# Pairing a minibinder with the strand edges of an acyltransferase

How does a protein grip a surface made largely of backbone and aliphatic side chains? This site on a Bacillota acyltransferase offers short strands rich in valine and isoleucine, bordered by loops with glycines and a few charges. A binder must replace the water around the backbone with hydrogen bonds of its own while fitting the side chains alongside.

Target sequence: MLNGGGVIQVGKDLGLSQGCVICANNAKLILGDKFRCNYSTTIDCSDADIKIGNNVVLGWNVTIKNNDGHYVVENGKDSIISKKIIIKDHVWVCAYATLLKGVCIQKNSVVAYGALLTNTIDKENVLYGGVPAKKIKENINWRE

Starting minibinder, 73 residues: MKIILNFENDSEKEIKGIPDGTPVILDPVSEKKNKQPSKKGSSKVEVIFNKESGDVIIKFLDEKDKVLKTIEQ

Folding the sequences together gives this model.
Amino acid sequence: MLNGGGVIQVGKDLGLSQGCVICANNAKLILGDKFRCNYSTTIDCSDADIKIGNNVVLGWNVTIKNNDGHYVVENGKDSIISKKIIIKDHVWVCAYATLLKGVCIQKNSVVAYGALLTNTIDKENVLYGGVPAKKIKENINWRE
Amino acid sequence: MKIILNFENDSEKEIKGIPDGTPVILDPVSEKKNKQPSKKGSSKVEVIFNKESGDVIIKFLDEKDKVLKTIEQ
Repeated sequence: MLNGGGVIQVGKDLGLSQGCVICANNAKLILGDKFRCNYSTTIDCSDADIKIGNNVVLGWNVTIKNNDGHYVVENGKDSIISKKIIIKDHVWVCAYATLLKGVCIQKNSVVAYGALLTNTIDKENVLYGGVPAKKIKENINWRE
Repeated sequence: MKIILNFENDSEKEIKGIPDGTPVILDPVSEKKNKQPSKKGSSKVEVIFNKESGDVIIKFLDEKDKVLKTIEQ
């Protein structure tokens, strides 16, 4: 018997475009204050938490998904299929970016257009880009 | 699943009774209540809310975006 307990918690002063779709399954999805989400962006939170801080901006057609759905088997070992995702304050995720399980994006960082993030470094003010994404620049910031 | 909304006036509203994993659309613009009875189960939920007043409208939608049920909170 599964304990259903999905929670979506949303902060103040949201700016959402129509069509942003989110879900939480057996996990907590937290959206901080001043969260902005553009058209057709999805957040799929299952079996591990997703926490998005304050002043985070998601472009359009962004995918945030912390669960693989199935196992990858390597040398007889099953993969871990769910890991938390953390997006700290004042992060800009450009359009068509994809954030996968275990990603932790530190403050003021930018995820470039179309990037596929499978991991991150423990440093603020980083520009990530590419498929798979890597650090492109350090000591950057962004503003509207 | 439950959804917790926080408003500019520091109030908080909870929406309960939504099955886990149900796709949710957050729409922070106000929309008047529309009621359309339906025997079909819902495929997703749209939460329309006014950031200033705290008024909430919950629409249960089928896979073709037809409104099955509307609740005002």

Every structure and outcome here comes from computer prediction, so each is a plausible estimate and none is a measurement.

At the start, the binder's first strand pairs with the target backbone from Gly6 to Val10, and its third strand lies against target Leu16, Gln18 and Ile22. Each variant is made from the best design so far, called the reference, and compared with it. All substitutions are in the binder.

## The first strand and the loop beyond it

Q: What happens on changing Glu8 to Ile, in the loop after the first strand?

A: The variant is expected to be a stronger binder and becomes the reference. Glu8 rests against target Asp13, bringing negative charges together. Ile keeps the packing without the charge, and binder Pro28 gains contact with target Leu14. Reduced repulsion may explain the gain, at least in this sequence background.

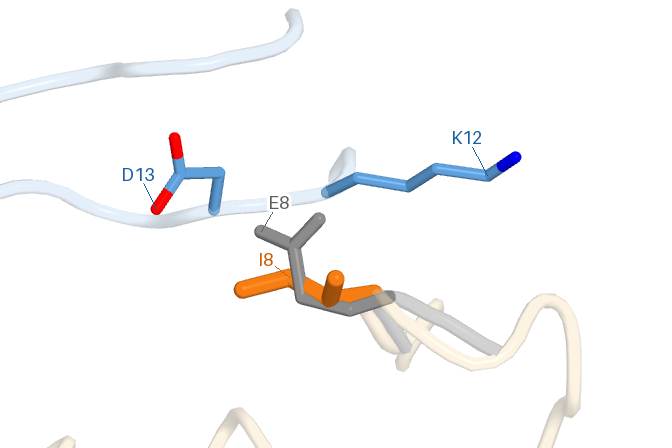
Glu8 to Ile near target Lys12 and Asp13, with the old side chain gray, the new one orange and target residues blue. The close-ups each come from a single predicted structure, whose polar contacts are dashed; some don't hold up in repeat predictions, and the text doesn't count them.

Q: Within the first strand, what does Lys2 to Glu do?

A: A far weaker binder is expected, so Lys stays. Lys2 makes backbone hydrogen bonds with target Gly6 and Ile8 and lies against target Val7. Glu could in principle make the same bonds, but the variant cannot be placed reliably on the target, leaving no new contacts to interpret.

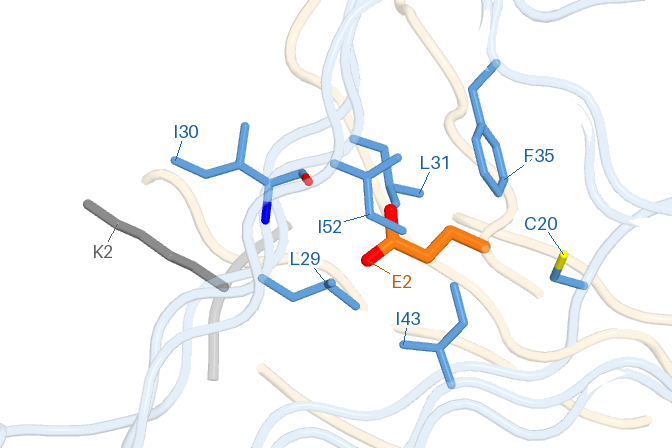
Lys2 to Glu, laid onto the reference pose, with target residues including Cys20, Leu29 and Ile30.

Q: Back in the loop, how does Ile8 to Asp fare?

A: It is expected to give a weaker binder, and Ile remains. Asp hydrogen-bonds to the backbone of target Asp13 but puts a negative charge beside it, and binder Lys51 loses its packing and salt bridge with that residue. The new bond apparently does not repay these costs.

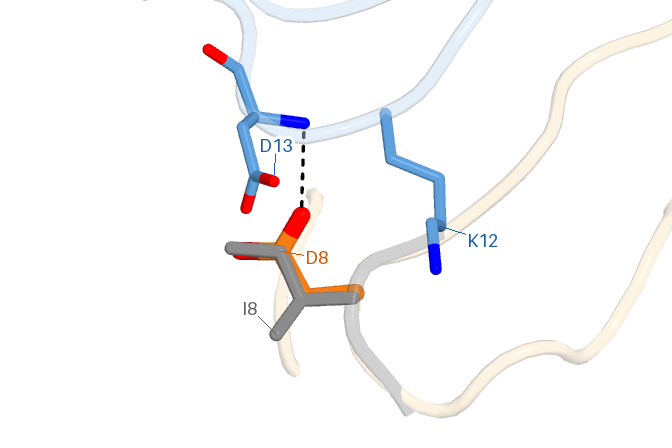
Ile8 to Asp beside target Lys12 and Asp13.

Q: What comes of Met1 to Phe, at the tip of the first strand?

A: The prediction is a much weaker binder, and the substitution is dropped. Met1 nestles against target Gly6, Ile8 and Ala24, whereas the Phe variant finds no dependable bound arrangement. Both side chains are hydrophobic, so shape may matter: a rigid ring cannot bend as methionine does.

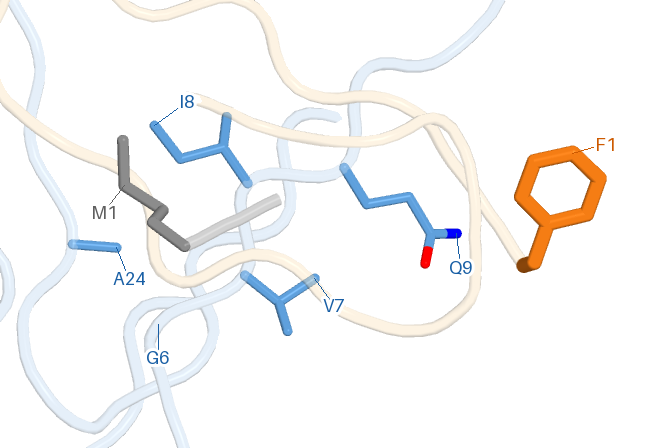
Met1 to Phe, overlaid on the reference pose, with target Gly6, Ile8 and Ala24 among the residues shown.

## Outlying positions and the amino terminus

Q: What is the effect of Ser42 to Lys, in a loop away from the interface?

A: This variant is expected to be a stronger binder and is carried forward. Neither residue touches the target consistently, and binder Pro28 loses its contact with target Leu14. The contacts do not explain the gain.

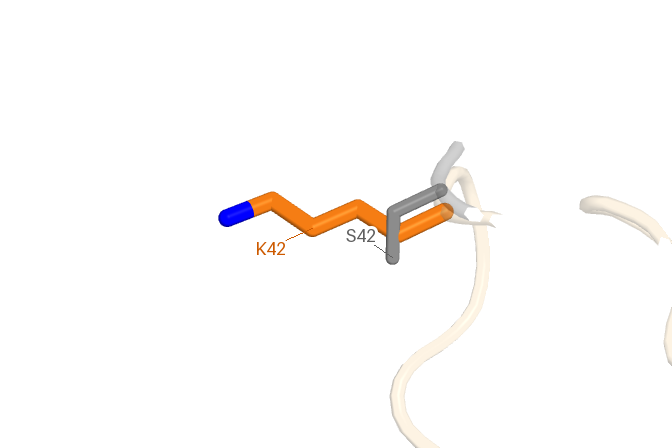
Ser42 to Lys, with no target residue near enough to draw.

Q: With Lys42 in place, what does Lys2 to Glu do?

A: Again the expectation is a far weaker binder, and the reference stands. Lys2 pairs with target Gly6 and Ile8 and touches target Val7, while the Glu variant has no trustworthy placement. The added lysine elsewhere does not appear to compensate.

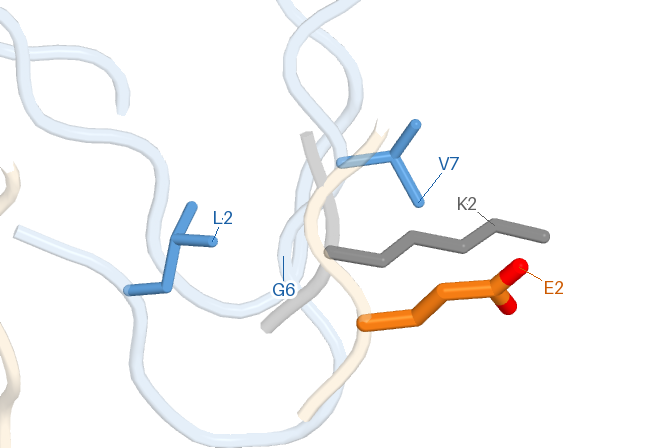
Lys2 to Glu near target Leu2, Gly6 and Val7.

Q: How does the design respond to Asp10 to Gly, in the second strand?

A: It is expected to become a stronger binder, so Gly10 is kept. Asp10 forms a salt bridge with target Lys12, while Gly has no lasting contact, and binder Lys39 also leaves target Val21. Exposed salt bridges often contribute little because water competes for both charges. That could make the loss tolerable, but it leaves the improvement unexplained.

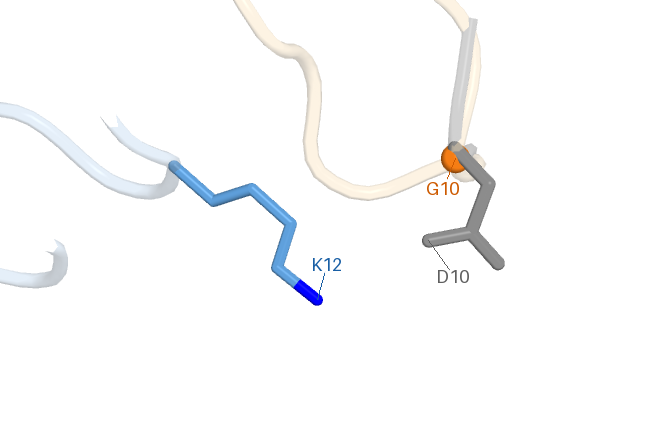
Asp10 to Gly beside target Lys12.

Q: What about Asp20 to Ser, in the loop before the third strand?

A: A weaker binder is predicted, and Asp20 stays. Asp lies against target Gly5 and Asn25 and hydrogen-bonds to the backbone of target Gly6 and Asn26. Ser keeps the Asn26 bond and adds a bond to Asn25, but lets go of the glycines. Its shorter reach may be the cost, even though binder Lys39 regains target Val21.

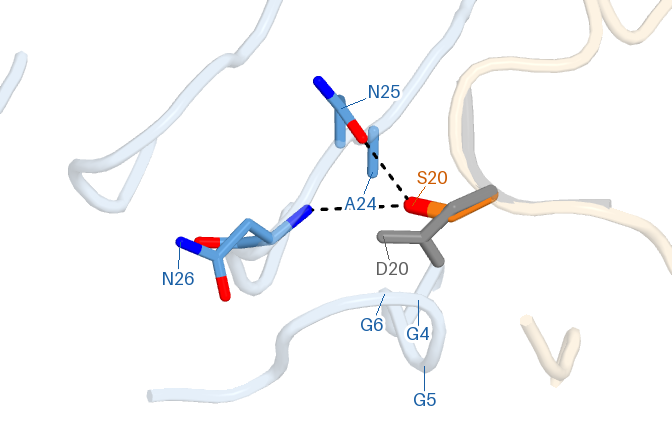
Asp20 to Ser among target Gly4 to Gly6 and Ala24 to Asn26.

Q: At the amino terminus, what follows from Met1 to Arg?

A: The variant is expected to be a far weaker binder and is set aside. No reliable complex emerges. Met1 lies against target Gly6, Ile8 and Ala24, a nonpolar patch that probably offers a charged guanidinium group little in return for shedding water.

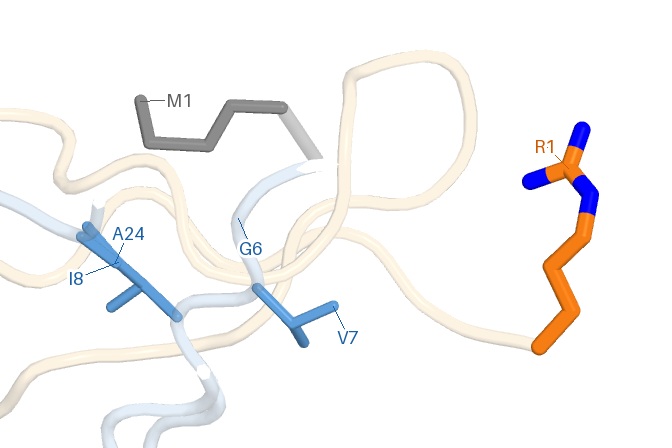
Met1 to Arg, superimposed on the reference pose, with target Gly6, Val7, Ile8 and Ala24.

## The third and fourth strands, alongside the first

Q: What happens when Gln36 to Leu and Pro37 to Ile enter the fourth strand together?

A: The pair is expected to make a stronger binder, and both join the reference. Neither position holds a target contact before or after, yet the interface shifts. Binder Leu26, Asp27 and Asn34 gain hydrogen bonds to the backbone of target Cys20, Gly19 and Leu14, respectively. Meanwhile binder Ile3 leaves target Ile8, and binder Asp20 loses its bonds to target Gly6 and Asn26.

Proline lacks the amide hydrogen used in strand pairing, so replacing it may let the sheet settle differently. The substitutions are not tested separately, however, and neither can take the credit alone.

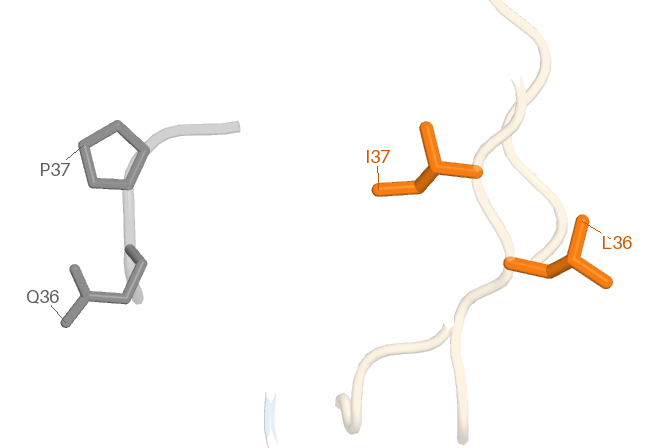
Gln36 to Leu and Pro37 to Ile, with the old binder laid onto the new pose and no target residue close enough to show.

Q: How do Pro28 to Gly in the third strand and Asn34 to Arg in the fourth fare together?

A: The result is expected to be a weaker binder, and neither is kept. Pro28 lies across target Leu16, Ser17 and Gln18, contacts that Gly gives up. Asn34 bonds to the backbone of target Leu14 and touches Leu16, whereas Arg only grazes Gln18. These losses seem to outweigh contacts regained by binder Ile3 and Asp20, though this variant cannot apportion the cost.

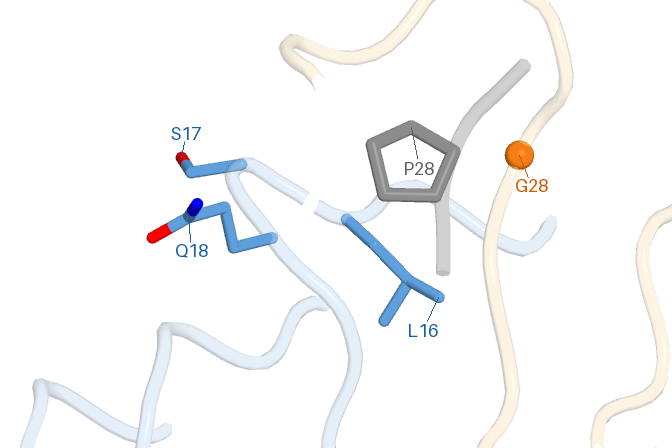
Pro28 to Gly against target Leu16, Ser17 and Gln18.

Q: In a reference carrying Leu36 and Ile37, what does Lys2 to Glu do?

A: Once more a much weaker binder is expected, and Lys2 is retained. This time the contacts can be read: Glu keeps the backbone bonds to target Gly6 and Ile8 but loses the packing against Val7. Binder Asp20 gains contacts, while binder Leu26, Asp27 and Asn34 lose theirs with target Leu16, Gly19 and Leu14. Lysine's long hydrocarbon stem may cover valine better, although an effect of the charge reversal cannot be excluded.

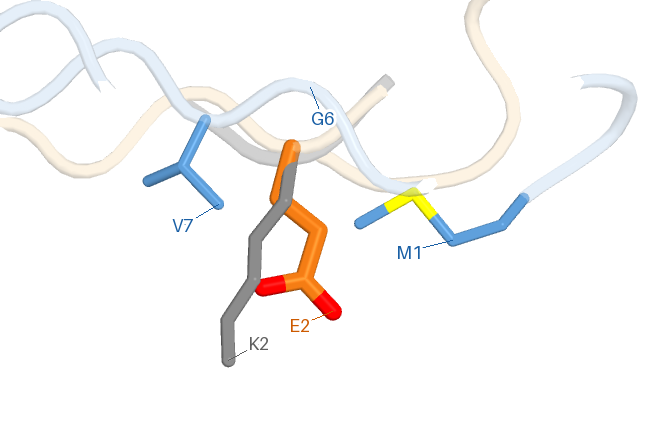
Lys2 to Glu with target Met1, Gly6 and Val7.

Q: What does Asn34 to Arg do on its own?

A: It is expected to yield a weaker binder, so Asn34 remains. Arg trades the contacts with target Leu14 and Leu16 for packing against Gln18. Binder Leu26 loses its packing with target Leu16 and its bond to Cys20, and binder Asp27 its bond to target Gly19, though binder Ile3 and Asp20 gain contacts. A compact amide seems to fit where a long side chain disturbs the neighbouring strand, even with Pro28 intact.

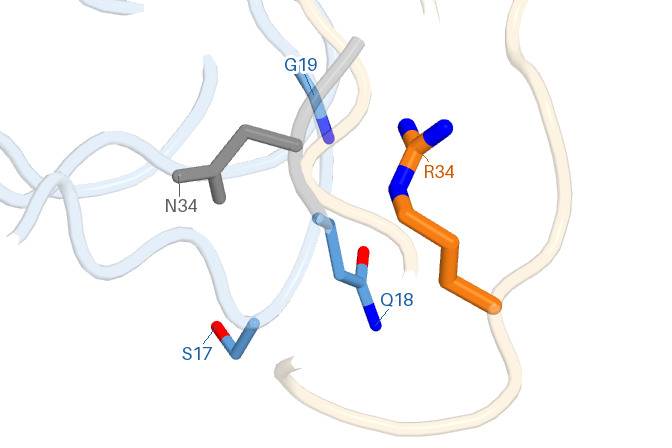
Asn34 to Arg, with the old binder laid onto the new pose, near target Ser17, Gln18 and Gly19.

## The middle of the first strand

Q: What is the consequence of Ile4 to His?

A: The expectation is a weaker binder, and the reference is unchanged. Like Ile, His pairs with the backbone of target Ile8 and Val10 and touches Gln9. Elsewhere, binder Lys2 leaves target Val7 and binder Asn34 loses its bond to target Leu14, while binder Ile3 and Asp20 gain contacts. Isoleucine's beta-branched side chain favors an extended backbone and may hold the strand better.

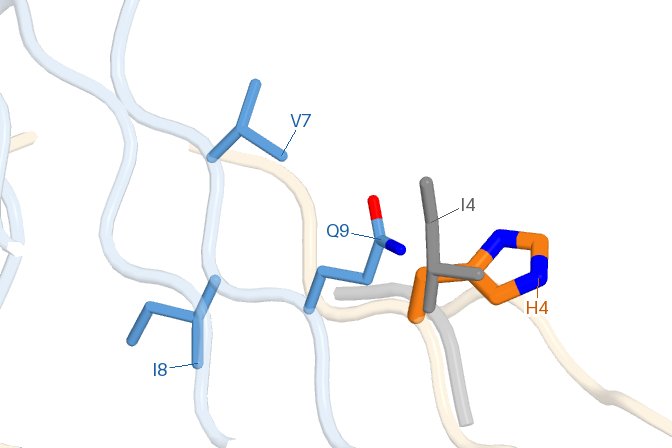
Ile4 to His opposite target Val7, Ile8 and Gln9.

Q: And what about Ile4 to Ser?

A: This too is expected to be a weaker binder, leaving Ile4 in place. The backbone pairing and the contact with target Gln9 survive. Binder Ile3 and Asp20 again gain contacts, and Asn34 again loses its bond to target Leu14. Since a small polar residue and a larger one both fall short, hydrophobicity or strand preference is a likelier explanation than size alone.

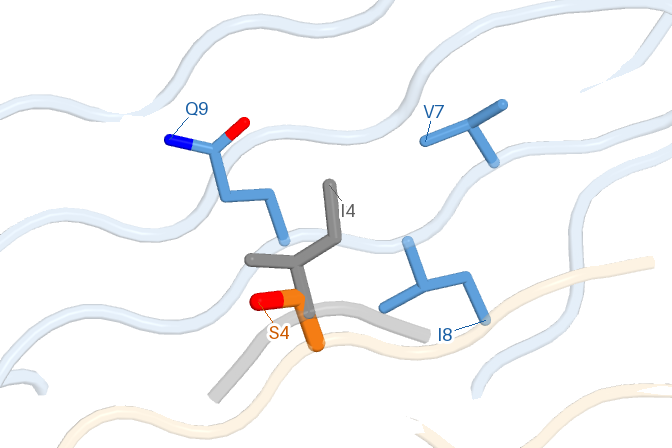
Ile4 to Ser opposite target Val7, Ile8 and Gln9.

## The fourth strand and the flanks of the first

Q: What does Ser38 to Tyr bring to the fourth strand?

A: A stronger binder is expected, and this becomes the reference. Neither Ser nor Tyr stays in contact with the target. Binder Ile3 regains target Ile8, and binder Asp20 bonds to target Gly6 and touches Asn25, while binder Val24 loses its packing against target Ile22. Tyrosine suits strands and may steady the sheet, an indirect effect that the contacts cannot establish.

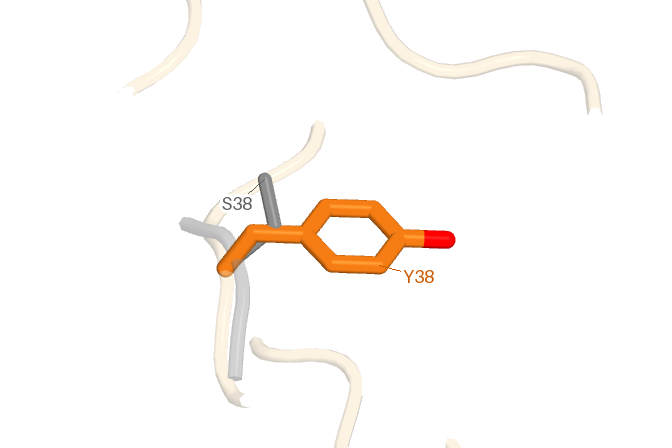
Ser38 to Tyr, with no target residue within drawing range.

Q: How does Met1 to His turn out?

A: It is expected to be a far weaker binder, so Met1 stays. His touches target Gly5 and Gly6 but gives up methionine's contacts with target Ile8 and Ala24. Taken with Phe and Arg, this suggests that the patch suits a side chain that is both flexible and nonpolar.

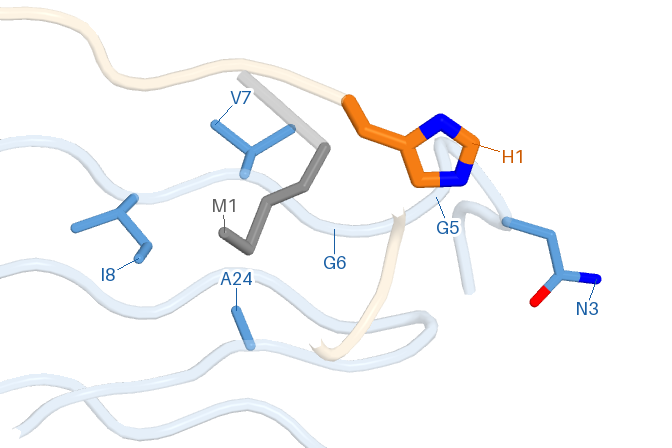
Met1 to His near target residues including Gly5, Gly6, Ile8 and Ala24.

Q: What happens with Ile8 to Glu, which restores the starting residue in that loop?

A: The variant is expected to bind about as well as the reference, which keeps Ile8. Glu replaces the packing against target Asp13 with a close approach of like charges, and binder Lys51 loses its packing and salt bridge there. These changes look unfavorable and do not explain the even outcome. The earlier advantage of Ile may depend on the rest of the sequence.

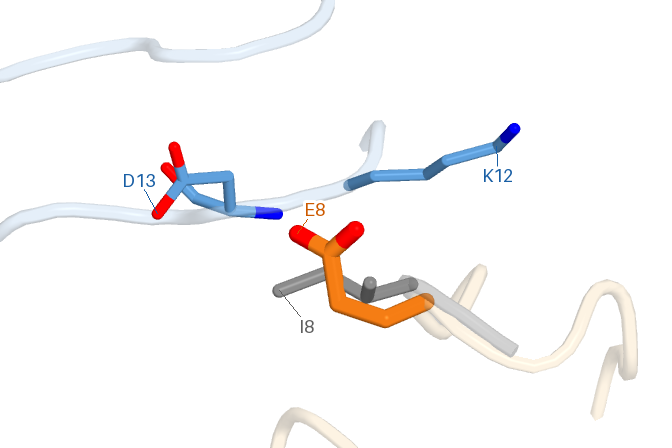
Ile8 to Glu beside target Lys12 and Asp13.

## The whole interface

The best design is the reference established by Ser38 to Tyr. It also carries Glu8 to Ile, Asp10 to Gly, Gln36 to Leu, Pro37 to Ile and Ser42 to Lys. It is expected to be a far stronger binder than the start, and its interface is predicted with confidence.

Final sequence: MKIILNFINGSEKEIKGIPDGTPVILDPVSEKKNKLIYKKGKSKVEVIFNKESGDVIIKFLDEKDKVLKTIEQ

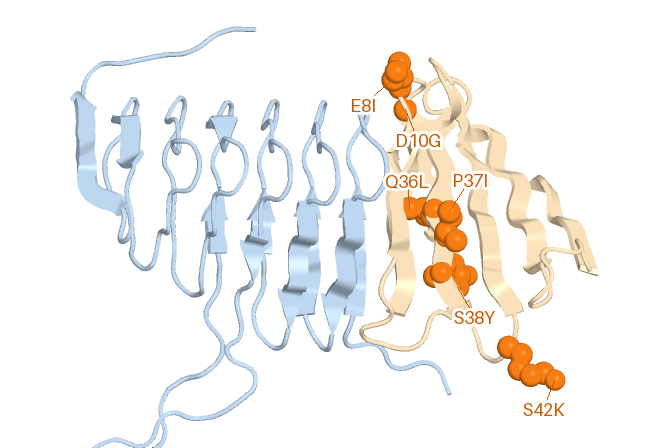
The final complex, with the target pale blue, the binder pale orange and side chains that differ from the start as orange spheres.

What does this target want from a binder? The predictions favor backbone pairing along both target strands: binder Lys2, Ile4 and Asn6 with target Gly6, Ile8 and Val10, and binder Gly21, Val24 and Leu26 with target Ala24, Ile22 and Cys20. Most of the retained substitutions lie outside direct contact, so the scaffold around these pairings deserves attention too.

Among the side chains compared, the predictions prefer flexible, nonpolar Met1 against target Ile8 and Ala24, long Lys2 over target Val7, and beta-branched Ile4 beside target Gln9. They favor Asp20 and Asn34 as compact polar groups that reach target backbone. Binder Leu26, Pro28 and Phe49 cover target Leu14 and Leu16, though none is tested alone. A neutral residue at binder position 8, beside target Asp13, is a less consistent preference.

Above all, the predictions argue against Phe, His or Arg at binder position 1 and Glu at position 2. They also disfavor, less sharply, His or Ser at 4, Asp at 8, Ser at 20 and Arg at 34.